Side-chain swaps in a minibinder against MJ0769

The target is the uncharacterized protein MJ0769 from Methanocaldococcus jannaschii.

Target sequence: MIEIKISKIPRWDEINKIVKLREKDLVLLKLPKSVYEHPKMAYKLEYLKKKGIFIEVENAKRGRKRKVDDETVKKIHELIIEGYSVREIGNILGIGKSTVWDYAKDCIKELKLERFKKLVWEYREYLINKGKYSPSLQVLFLELEATVDYDLEKAKKILEDIIKHVKEF

Starting binder: SMSPRERMERKMAIVRSLVRMLEAMQRIIERLEAEGSEQAREEIREIRARMRRARARIREILASN

Co-folded model of the target and the binder:
């Protein structure tokens, strides 16, 4: 999965570059809540979603750094679920990358699986709300759900098929 | 690696997941049959093809060691 982070409203030429990356892999676009909620972003978000770009809103405050303290492990786990890398988590919390890994290593696969399921569920809800949740799509989501716990790579390929199906209409 | 018991338990978990999927697909077919449209018939044909592949997958899993 290609992950892209933006801090401000992208221009339309930048939007088109993001959409073009979808030809290579699944694309997740991470953006601040302020950008997500901005009126000028509304049409750009709908276009990105129509093109099969996943959207993740980040609520972590930029520039907030903390030394290691009492709740570090819990915050590390929450940030992994929100899609941050080990390096990004270290920067956010003001702690070393190896310290983050020490607290995350035993559960990182499970947390990434939980995050993938959340993104799939959100995409399904989006399609339902847009009136695009056809029987053909429902069947593909059923196949994804039956597969995801046992073969994540196959589940990702099924998600690719869902996105292609939506893009055709 | 996994013990023989753990391998069997994983196989049965996968089979149960596929069976639940097949049951949900059958319910979709029943709704489409009630619609009766030409598009619904095409969708039913595709769903039945997927169900045949899933049943074949279940048979493969149950036949493996």

All structures and binding changes here are computed predictions, not laboratory measurements.

1. What does swapping the binder's M to S at position 25 do? Prediction: binding is slightly stronger. In helix 1, M25 lies against target V139 and E143, while the smaller serine touches only V139. Binder E43 and E46 gain hydrogen bonds to target S136, so the reduced bulk may let helix 2 settle differently, although some packing is lost elsewhere. This variant becomes the current lead.

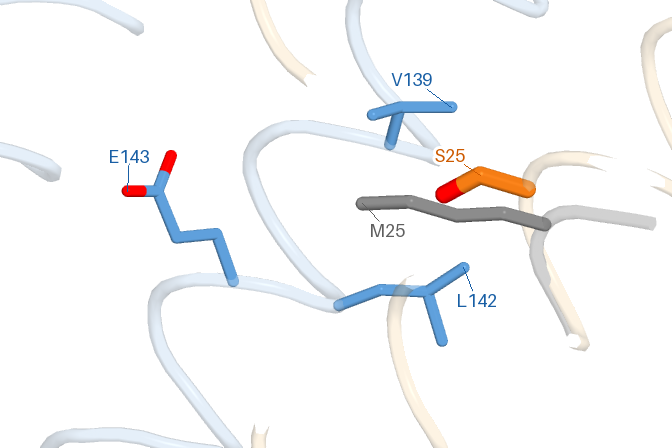
M to S at position 25, with the old side chain gray, the new one orange, and target V139, L142 and E143 blue. In every panel, a dashed line is a polar contact in that particular model; only those that persist from model to model count as bonds in the text.

2. How does E to M at position 43, in helix 2, fare? Prediction: the calculation strongly disfavors it. Methionine still touches target P135, but glutamate's hydrogen bonds to the backbone and side chain of target S136 disappear. Helix 1 also loses hydrogen bonds to target A146 and Y150, suggesting that the disturbance spreads along the interface.

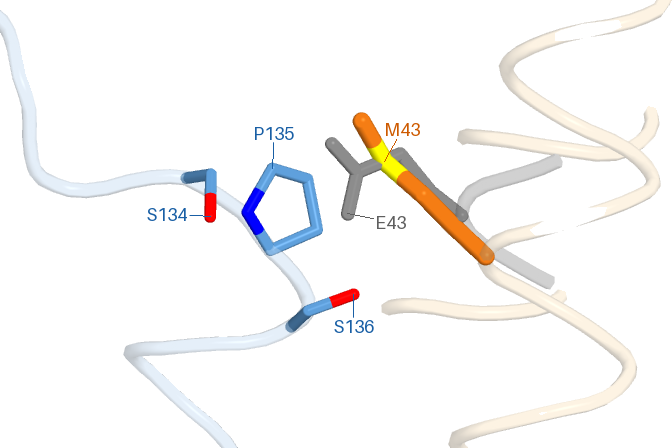
E to M at position 43, with target S134, P135 and S136.

3. What about E to D at position 43? Prediction: the swap is tolerated, with no real gain, so E43 stays. The shorter aspartate also keeps target P135 and loses the bonds to S136. This time, however, binder R50 takes up hydrogen bonding to S136, which may explain why aspartate fares better than methionine.

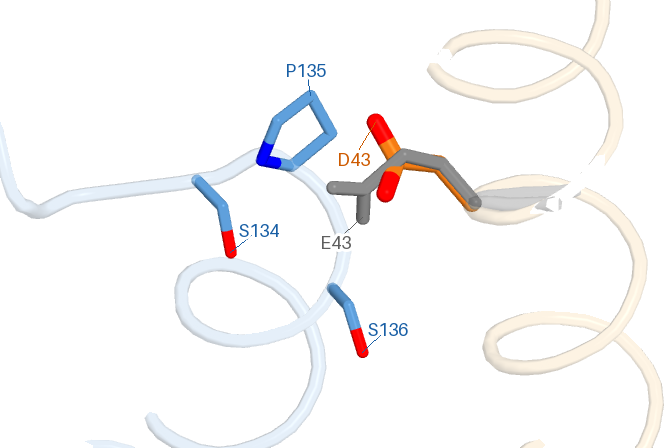
E to D at position 43, with target S134, P135 and S136.

4. What comes of combining R to Y at position 10, A to K at position 13 and R to Q at position 52? Prediction: computed affinity decreases sharply. Binder Y10 keeps arginine's contacts with target Y150 and adds a hydrogen bond to the backbone of target D149. The long, charged K13 loses alanine's contact with Y150, while position 52 has no lasting contact in either form. Binder S17 also loses its hydrogen bond to target A146. The blame cannot be assigned to any one swap.

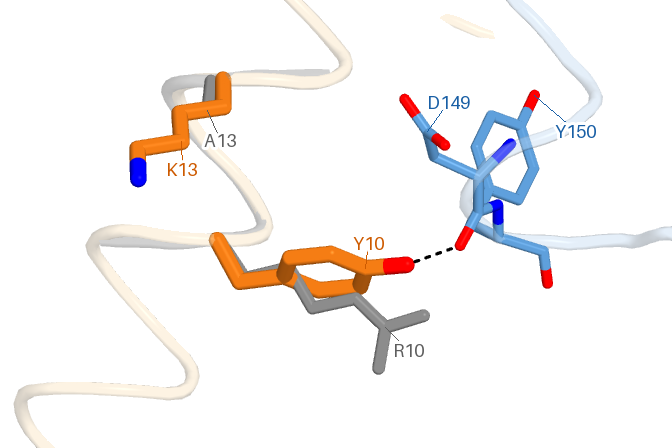
R to Y at position 10 and A to K at position 13 near target D149 and Y150, with the old binder overlaid on the new pose.

5. How does I to E at position 14, in helix 1, affect binding? Prediction: the swap is expected to diminish it. Both side chains touch target Y150, but a charged carboxylate is probably a poorer partner for that aromatic ring than hydrophobic isoleucine. Farther away, binder E43 loses its hydrogen bonds to target S136.

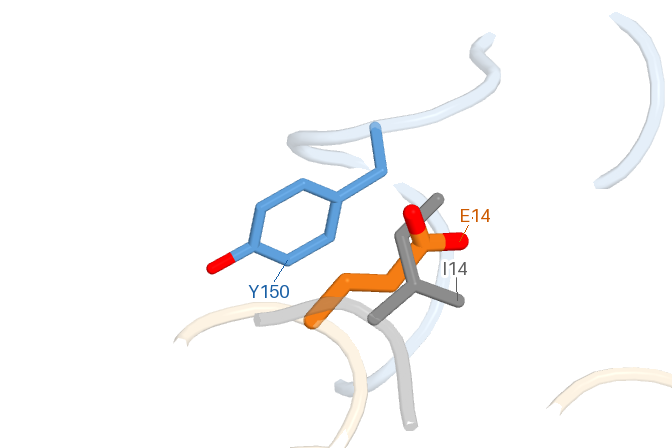
I to E at position 14, with target Y150.

6. What happens with M to G at position 21? Prediction: modelled binding is far weaker. M21 reaches from the middle of helix 1 to rest on target L142 and E143. Glycine has no side chain to fill that space and tends to destabilize helices. Either effect could explain why the binder can no longer be placed reliably on the target.

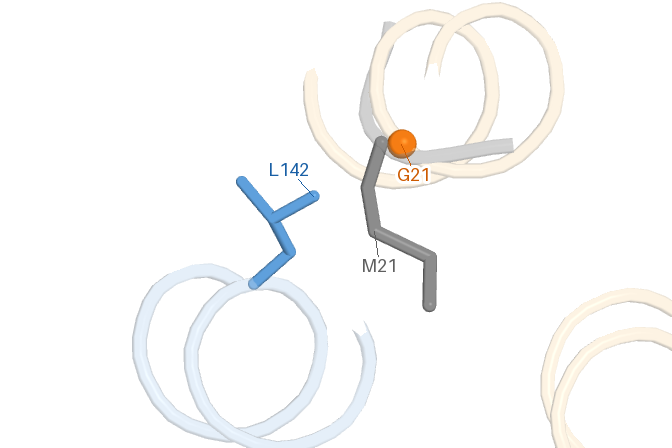
M to G at position 21 near target L142, with the old binder overlaid on the new pose.

7. How do R to I at position 10, S to L at position 17 and L to N at position 18 fare together? Prediction: the set is highly damaging. In the current lead, binder R10 and S17 hydrogen-bond to the backbone of target Y150 and A146, respectively, while binder L18 only grazes the target. Isoleucine and leucine side chains cannot form such bonds, but the variant's placement is too uncertain to show which swap matters most.

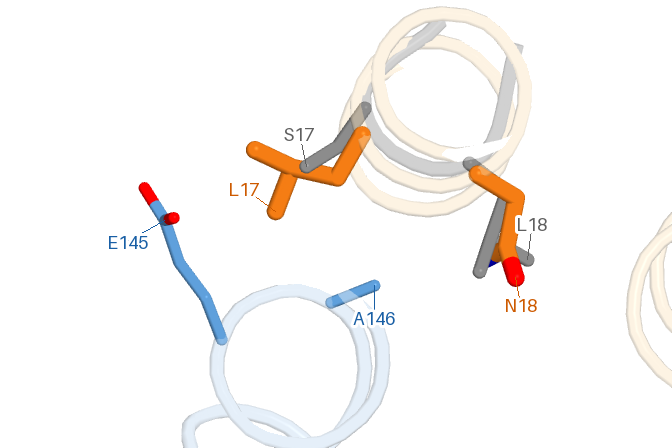
S to L at position 17 and L to N at position 18 near target E145 and A146, with the old binder overlaid on the new pose.

8. And S to I at position 17, on its own? Prediction: it is heavily disfavored by the calculation. Serine sits against target A146 and hydrogen-bonds to its backbone. Isoleucine adds bulk and removes the hydroxyl, and no dependable binding arrangement emerges. This spot may be too tight for a large hydrophobic group.

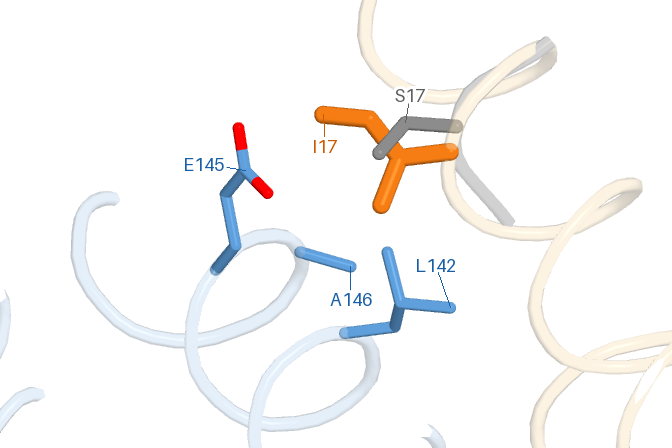
S to I at position 17 near target L142, E145 and A146, with the old binder overlaid on the new pose.

9. What does E to Q at position 46, in helix 2, change? Prediction: computed affinity increases slightly. Glutamine keeps glutamate's packing and hydrogen bond with target S136 but loses the bond to target H165. A neutral amide may suit this spot, though the contacts do not explain the gain. Q46 joins S25 in the current lead.

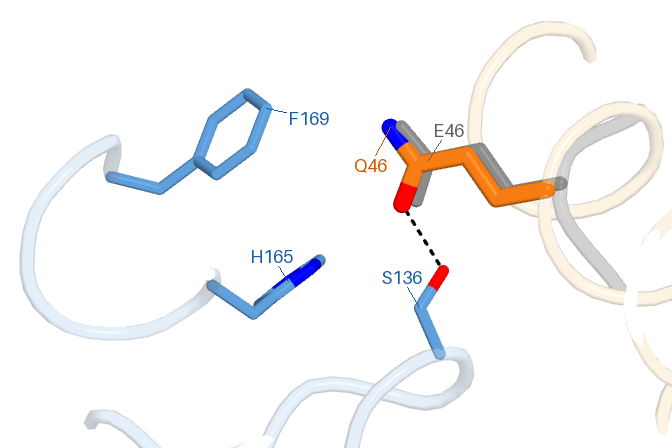
E to Q at position 46, with target S136, H165 and F169.

10. What follows from A to R at position 13, E to R at position 42 and R to Q at position 55? Prediction: modelled binding is essentially unchanged. Binder R13 leans on target Y150 as alanine does, and positions 42 and 55 in helix 2 make no persistent target contact before or after. The swaps are not carried forward.

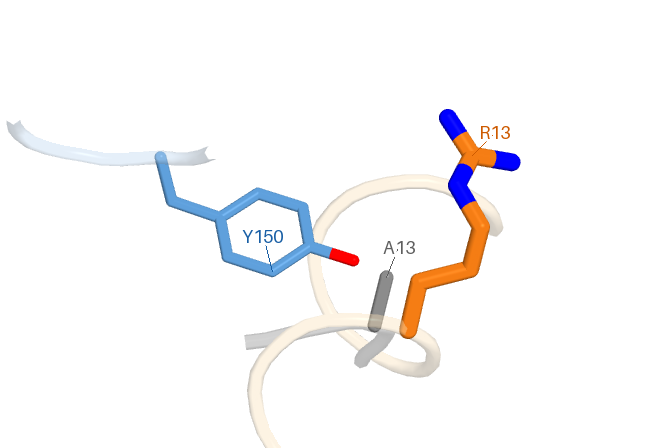
A to R at position 13, with target Y150.

11. How about S to M at position 25, L to F at position 32 and E to Q at position 43? Prediction: together they greatly diminish computed binding. Binder M25 and F32 still meet target V139 and P135, respectively, but Q43 only brushes target S136, without hydrogen bonding. Binder S17 leaves target A146, and binder R5 and E9 now touch target F54, outside the usual site. That suggests a shifted pose, which any of the swaps could have caused.

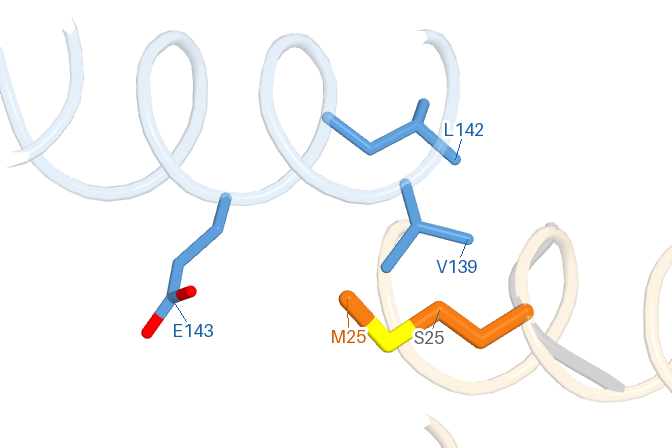
S to M at position 25 near target V139, L142 and E143, with the old binder overlaid on the new pose.

12. What is the effect of S to V at position 17? Prediction: expected affinity decreases steeply. Valine is smaller than isoleucine, yet it too leaves the binder without a trustworthy placement. Both are branched near the backbone and lack a hydroxyl, so crowding, loss of serine's bond to target A146, or both may be responsible.

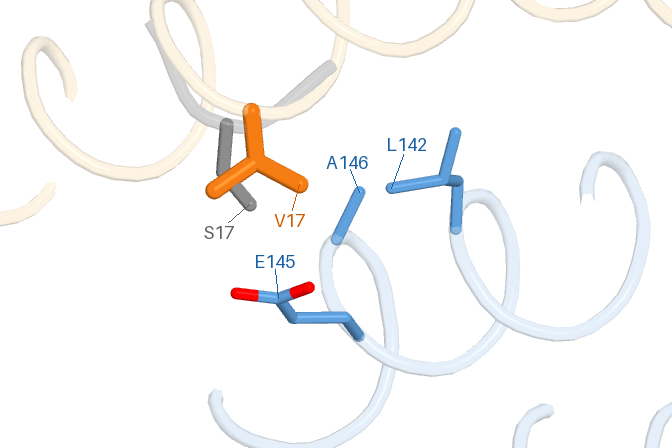
S to V at position 17 near target L142, E145 and A146, with the old binder overlaid on the new pose.

13. Where do I to F at position 14, E to N at position 43 and R to L at position 57 take the design? Prediction: the combination is advantageous. Binder F14 extends isoleucine's contact with target Y150 to T147 and D151, and N43 preserves glutamate's contacts with target P135 and S136. Binder L57 gives up a hydrogen bond to T147 but still touches target K154, without placing a positive charge beside it. Broader packing and less repulsion may both help, though no swap is tested alone. All three enter the current lead.

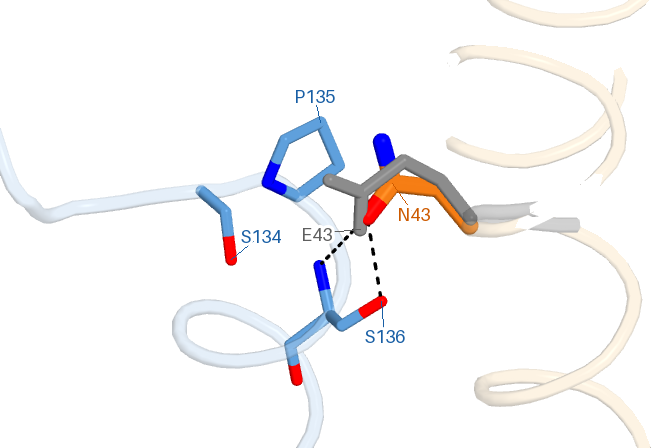
E to N at position 43, with target S134, P135 and S136.

14. What does R to Y at position 10 do by itself? Prediction: it is tolerated, leaving modelled binding about the same. Both residues lie against target Y150, and the hydrogen bond to the target backbone moves from D149 to Y150. This hints that tyrosine was not the main problem in variant 4, although the surrounding design differs. R10 stays.

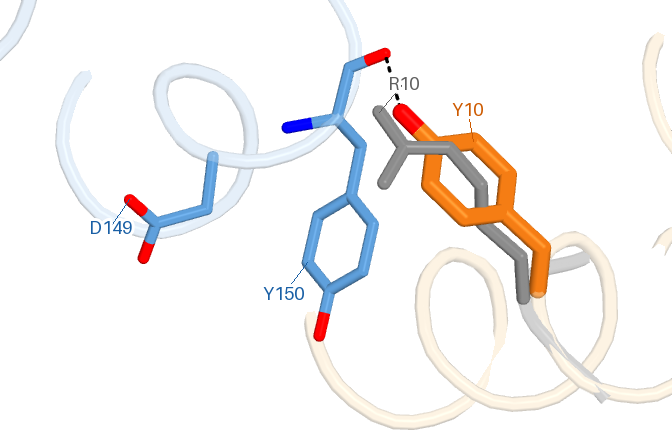
R to Y at position 10, with target D149 and Y150.

The best design overall is variant 13, which carries F14, S25, N43, Q46 and L57. Its predicted binding is far stronger than that of the starting binder, and its interface is modelled with confidence.

Final sequence: SMSPRERMERKMAFVRSLVRMLEASQRIIERLEAEGSEQARENIRQIRARMRRARALIREILASN

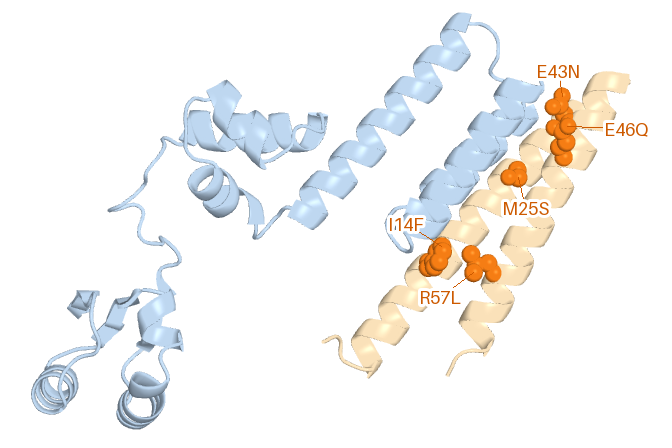
The final complex, with the target pale blue, the binder pale orange, and side chains that differ from the start as orange spheres.

On binder helix 1, the predictions favor a small hydrogen-bonding serine at position 17 against target A146, and a substantial hydrophobic side chain such as methionine at 21 against target L142 and E143. Position 14 suits a hydrophobic or aromatic residue beside target Y150, while serine has a slight edge over methionine at 25, next to target V139. Position 10 accepts arginine or tyrosine.

On helix 2, they favor polar residues at 43 and 46 that maintain hydrogen bonding to target S136, and possibly an uncharged residue at 57 beside target K154. They argue against branched hydrophobic residues at 17, glycine at 21, glutamate at 14 and methionine at 43.